# Nanobody design against a CHRD domain-containing protein

The target is a CHRD domain-containing protein from Chitinophagaceae: MFQRLTFTVLSVAALAAASCKKSQETVTYAGNNLPLTASQVVPVPASPSPATGNINASYDNTSRTLSYSVTWANTTDSVTSIRVYGPAEAGFQGALVQQFPFNTPAVGTPPRRKSGSFSQTLAVDNTVVKENELLAGLFYVQVFTKASTSVPELRGQILLQRSN

The starting nanobody, numbered sequentially along its chain: QVQLVESGGGLVQAGGSLRLSCAASGFIFSFKEMGWYRQAPGKEREFVAAILPGGGLTYYADSVKGRFTISRDNAKNTVYLQMNSLKPEDTAVYYCAVKISSSSTTADGKIYWGQGTQVTVSS

Folding the sequences together gives this model.
């Protein structure tokens, strides 16, 4: 008789733990096929490149990690680096947050890396990258080519919408 | 852990067709460039086809243009290679590939390979 009551108490503790996990919901966000364009570069070029590109991004508030991909096509020269900047709205310049140069030579220059892709993650630490600013679309990608180390060819804001 | 599993290889007569499949896991499939490479005996591994994230942009080696089609199904985490008008020179082990930038300091990616699937085209 006494041992049956002991097993019942243990079961209540297990249900409480499951309840706690059930009450935590991950909020997810996505940006799909977001435009990378020359017209988003600041200042806007007088003769914008015809190059195109896109950003795909996902974020969730449990991992606190933005995952993103960048594609580009028909840049004027080989892409030499992908960089992330913010916070800033479209039309304004923000601070450098991430920089990823290509260290391998663009063999057969040009036209190597005039089309391509890149993917990476960005940690949301609420110091350098603040969640509220990320979710407000204040971080952006810039694509650089051999034409200039300081003037990007393409820019695009990382615009996220709740996906669940 | 990145995993790429090819299937669909086999023996086929010249002029025939095969469809290769590659099931992928261990990464965000829809964010990655996927590709097919091949290696014939005694030769270096060579590029065949690539498909960028989003599936709209594809690239082919000159030797396969017009005969091979790369595609992807992001819901199934699978990339395909439809091979038509096969020739004996297409005989090779075909490898599924993904390029992943794992470095925190460079954009240069590392290519991860599947185990390969044999395609043999008899004359």
């Amino acid at each position: 008789m006494f041992q049956r009551l002991t097993f019942t108490v243990l079961s209540v503790a297990a249900l409480a733990a499951a309840s706690c996990k059930k009450s935590q919901e991950t909020v997810t966000y996505a940006g799909n096929n977001l435009p990378l364009t020359a017209s988003q570069v600041v200042p806007v070029p007088a003769s914008p490149s015809p190059a195109t590109g896109n950003i795909n991004a996902s974020y969730d508030n449990t991992s606190r990690t933005l995952s993103y991909s960048v594609t580009w096509a028909n840049t004027t020269d080989s892409v030499t680096s992908i960089r992330v900047y913010g916070p800033a709205e479209a039309g304004f310049q923000g601070a450098l947050v991430q920089q990823f140069p290509f260290n391998t030579p663009a063999v057969g220059t040009p036209p190597r890396r005039k089309s391509g892709s890149f993917s990476q993650t960005l940690a949301v630490d609420n110091t350098v990258v603040k969640e509220n600013e990320l979710l407000a679309g204040l971080f952006y990608v810039q694509v650089f080519t051999k034409a200039s180390t300081s003037v990007p060819e393409l820019r695009g804001q990382i615009l996220l919408q709740r996906s669940n | 852990q990145v995993q790429l599993v090819e299937s669909g290889g086999g023996l086929v007569q010249a002029g025939g067709s095969l469809r290769l499949s590659c099931a992928a896991s261990g990464f965000i499939f829809s964010f990655k460039e996927m590709g097919w490479y091949r290696q014939a005996p005694g030769k270096e591994r060579e590029f065949v086809a690539a498909i960028l994230p989003g599936g709209g942009l594809t690239y082919y080696a000159d030797s396969v243009k017009g005969r091979f089609t790369i595609s992807r199904d992001n819901a199934k985490n699978t990339v395909y290679l439809q091979m038509n008008s096969l020739k004996p020179e297409d005989t090779a082990v075909y490898y599924c590939a993904v390029k992943i930038s794992s470095s925190s300091t460079t954009a240069d990616g590392k290519i991860y390979w599947g185990q390969g699937t044999q395609v043999t085209v008899s004359s």

All structures and outcomes here are computed predictions, untested by experiment.

1. The binder bearing T106V, in CDR3, is predicted to stick to the target far worse than the parent sequence, the best design so far. Threonine rests against target N103, while the variant has no reliable pose. Valine has a similar shape but no hydroxyl, so polarity probably matters here.

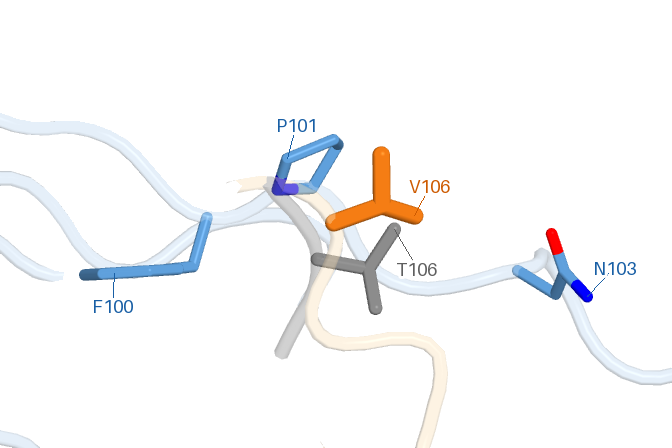
T106V near target F100, P101 and N103, with the old side chain gray, the new one orange and target residues blue. Here and below, any dashes link polar atoms that lie close in one sampled model; the description keeps to bonds found in a majority of the models.

2. In the Y59F variant, the modelled interaction is strengthened. This CDR2 ring keeps its contact with target S115 and adds one with R112. Without its hydroxyl, it may sit more easily against the arginine's hydrocarbon stem. Y59F joins the parent sequence.

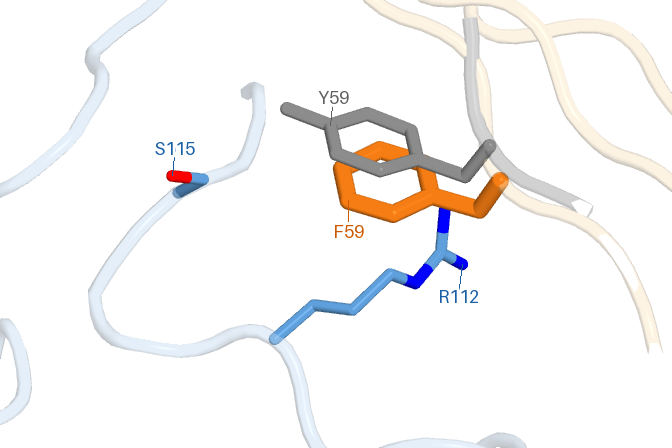
Y59F near target R112 and S115.

3. In terms of predicted binding, L52D is a large step backward from the parent sequence. The CDR2 leucine covers target G116, and with aspartate no dependable pose emerges. Glycine exposes a flat stretch of strand, where burying a charge is probably costly.

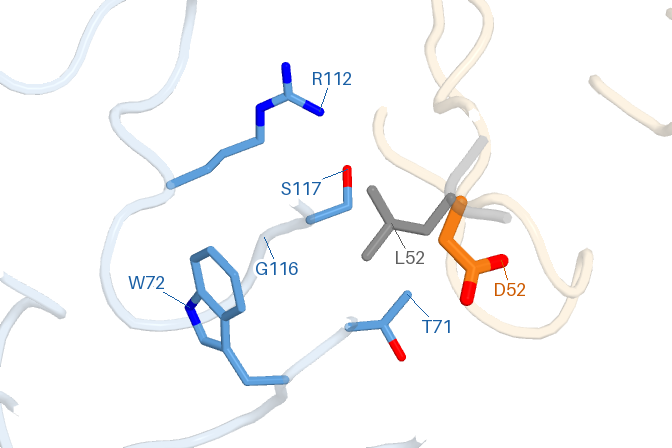
L52D overlaid on the parent's pose, near target T71, W72, R112, G116 and S117.

4. The computed outcome for F31Q/S103N/A107R is a large loss, with no trustworthy pose. In the parent, binder F31 of CDR1 lies across target N56, A57, S67, Y68 and S69. In CDR3, S103 makes a backbone hydrogen bond with target Q120, and A107 nestles against target F100, F102 and F118 while pairing backbones with P101. Any of the replacements could be responsible.

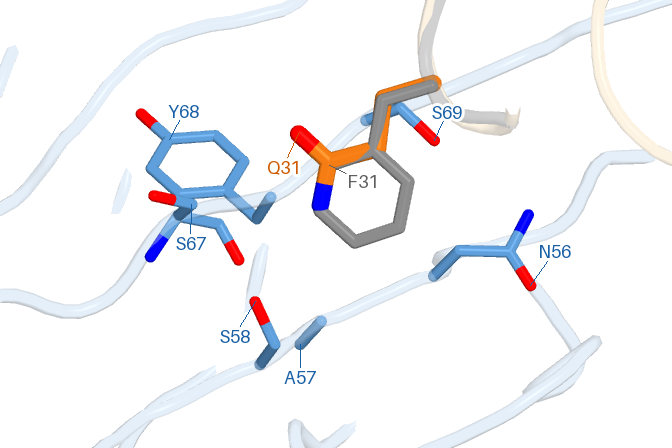
F31Q overlaid on the parent's pose, near target N56, A57, S58, S67, Y68 and S69.

5. The binder bearing T106S is expected to hold the target better than the parent sequence. Where threonine only touches target N103, serine hydrogen-bonds to it. Removing the methyl group may free the hydroxyl to orient, which fits the earlier loss with valine. T106S is carried forward.

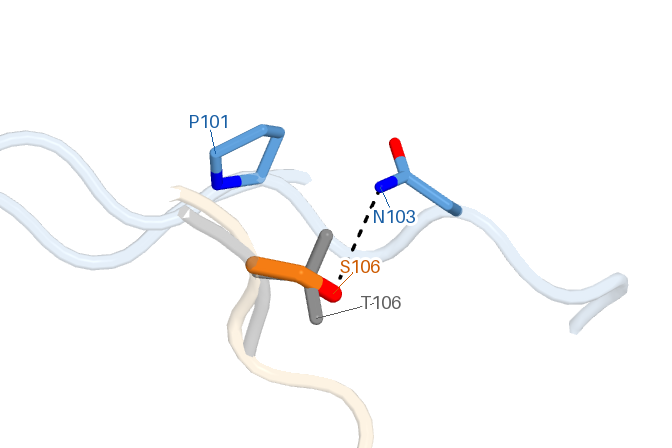
T106S near target P101 and N103.

6. In the F31I/S101N/S106F variant, the predicted interaction is greatly weakened, and the binder cannot be placed with confidence. The replacements remove the ring at 31, the serine that bonds to target N103, and a CDR3 serine that grazes target F118, S119 and Q120. Their effects cannot be separated.

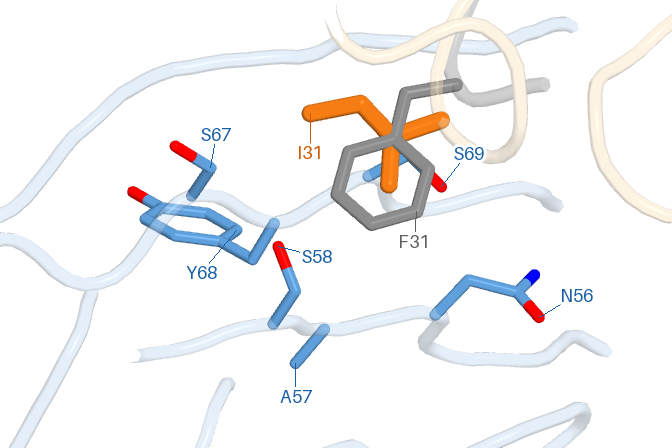
F31I near target N56, A57, S58, S67, Y68 and S69.

7. For modelled binding, E33M is a major step backward from the parent sequence. The CDR1 glutamate hydrogen-bonds to target S117, whereas the variant yields no credible pose. Methionine is a poor hydrogen-bond acceptor, suggesting that this site needs polarity as well as reach.

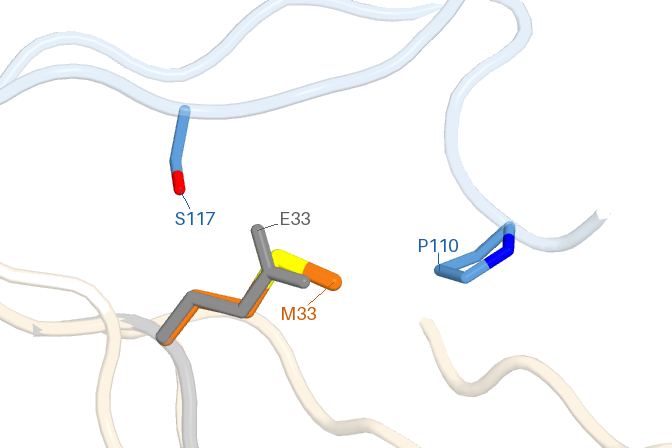
E33M overlaid on the parent's pose, near target P110 and S117.

8. Against the parent sequence, the predicted outcome for F31K is a heavy loss. Phenylalanine spans the target strands around A57 and Y68, and lysine leaves the pose uncertain. A flexible, charged chain probably cannot stand in for that broad face. This candidate isolates position 31, which both earlier combinations also altered.

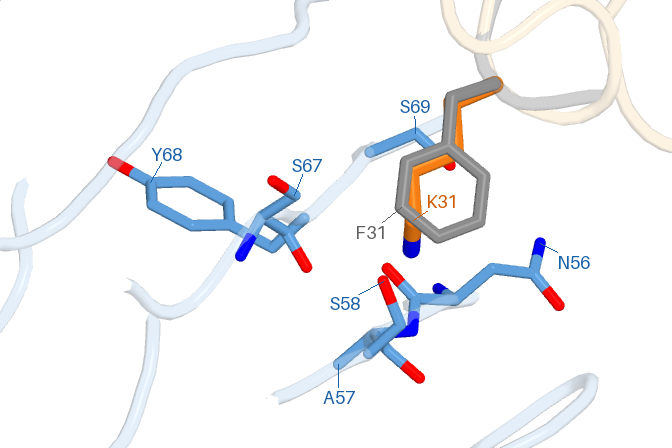
F31K overlaid on the parent's pose, near target N56, A57, S58, S67, Y68 and S69.

9. The binder bearing A107P is predicted to stick far less well than the parent sequence. Proline touches target F100, P101 and F102, but alanine's contact with F118 and backbone bond to P101 disappear. Binder S103 and S106 also lose their hydrogen bonds. Proline lacks a backbone NH and restricts the chain, so it likely unsettles this stretch of CDR3.

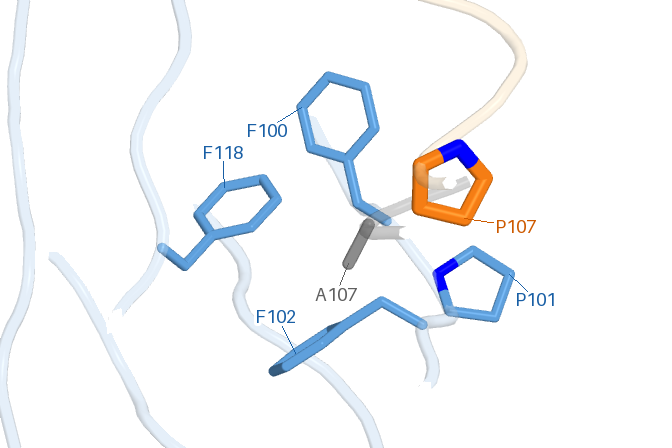
A107P near target F100, P101, F102 and F118.

10. In the D108E variant, the computed interaction is sharply weakened. The CDR3 aspartate lies against target F102 to T104, hydrogen-bonding to the backbone of N103 and T104 and to the T104 side chain. Glutamate merely brushes target P101. The charge is unchanged, so the extra methylene probably spoils the fit.

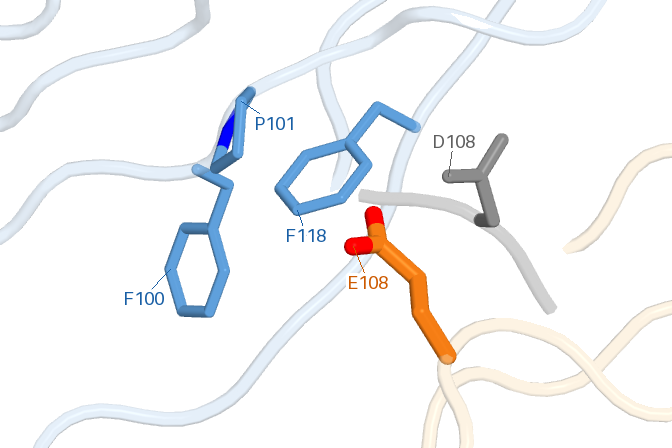
D108E near target F100, P101 and F118, with the parent overlaid on the variant's pose.

11. In predicted binding, S106Y is a long step backward from the parent sequence. Tyrosine leans on target P101 and N103 without serine's hydrogen bond, and binder D108 loses its hold on target T104. A hydroxyl alone is apparently insufficient, and the side chain carrying it should be small.

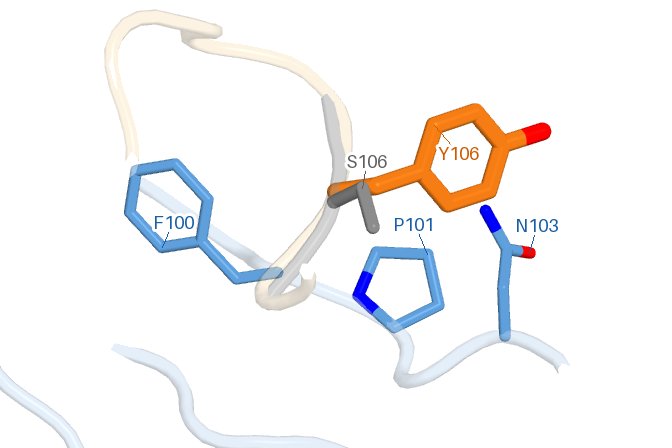
S106Y near target F100, P101 and N103.

12. The modelled outcome for K32Y/K99Y/I111Y is a gain over the parent sequence. In CDR1, Y32 rests on target S119, giving up lysine's hydrogen bond. CDR3 positions 99 and 111 previously make no steady contact, but now Y99 meets target P110 and Y111 covers target G108, T109 and P110. Aromatic rings pack well on proline, which may explain the gain, though no single replacement can be credited. Binder E33 trades target S117 for a salt bridge with R113, F31 adds a backbone bond to target S119, and S106 loses its bond to target N103. All three replacements enter the parent sequence.

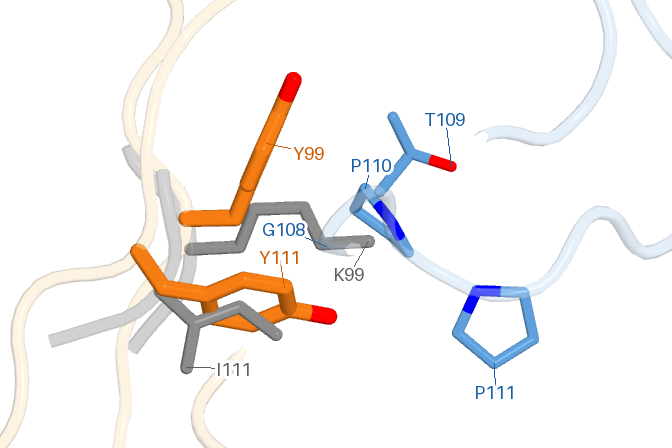
I111Y and K99Y near target G108, T109, P110 and P111.

13. The binder bearing Y111F is expected to stick about as well as the parent sequence. Phenylalanine keeps target T109 and P110 but loses G108, suggesting that the hydroxyl contributes little. The parent retains tyrosine.

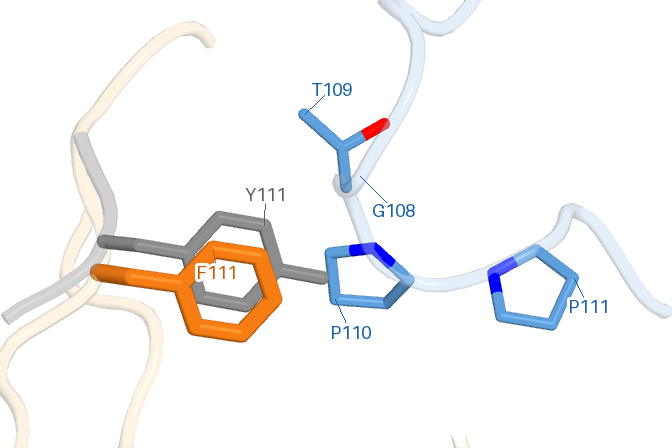
Y111F near target G108, T109, P110 and P111.

14. In the P53V/S101T/Y111G variant, the predicted interaction is much weakened, leaving no convincing pose. In the parent, P53 of CDR2 sits on target S117, binder S101 hydrogen-bonds to target Q120, and Y111 covers the loop around target P110. Glycine removes that ring entirely, but the other replacements may also contribute.

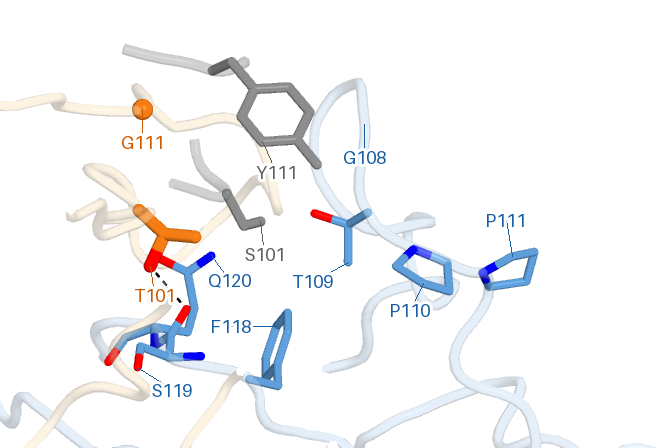
S101T and Y111G near target G108, T109, P110, P111, F118, S119 and Q120.

15. In terms of computed binding, L52F is a step backward from the parent sequence. Phenylalanine extends leucine's contact with target G116 to T71 and S115, and binder E33 regains its bond to target S117. However, E33 loses target R113, Y99 loses target P110, and S101 loses target Q120. The bulkier ring may shift the binder, giving up more than it adds.

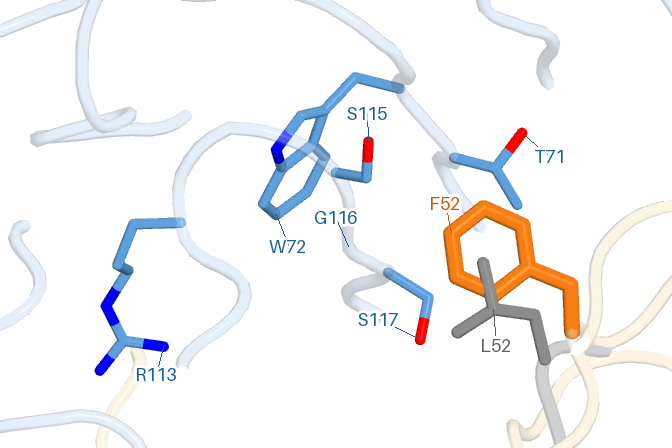
L52F near target T71, W72, R113, S115, G116 and S117.

The best design is candidate 12, carrying K32Y/Y59F/K99Y/T106S/I111Y. It has a confidently modelled interface and is predicted to bind far better than the start.

Its sequence: QVQLVESGGGLVQAGGSLRLSCAASGFIFSFYEMGWYRQAPGKEREFVAAILPGGGLTFYADSVKGRFTISRDNAKNTVYLQMNSLKPEDTAVYYCAVYISSSSTSADGKYYWGQGTQVTVSS

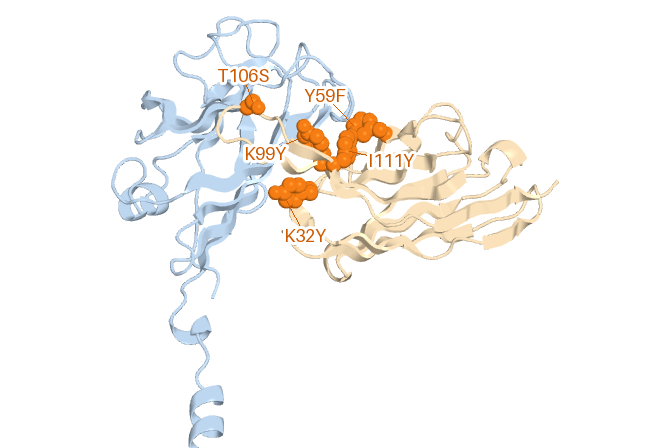
The final complex, with the target pale blue, the binder pale orange and side chains that differ from the start as orange spheres.

Along the target's strands, the predictions favor phenylalanine at binder position 31 across A57 and Y68, a moderately sized hydrophobic leucine at 52 over G116, and phenylalanine at 59 against S115 and nearby R113. Binder E33 supplies a carboxylate for target R113, while binder S101 and S103 hydrogen-bond to target Q120.

Around target P101 to N103, they favor short side chains: serine at binder position 106, alanine with its backbone NH free at 107, and aspartate at 108. Tyrosines at binder positions 32, 99 and 111 are favored as a set, the last two covering target P110, and phenylalanine serves about equally at 111.

The predictions argue against lysine at 31, methionine at 33, a charged or bulkier residue at 52, valine or a large ring at 106, proline at 107 and a longer acid at 108.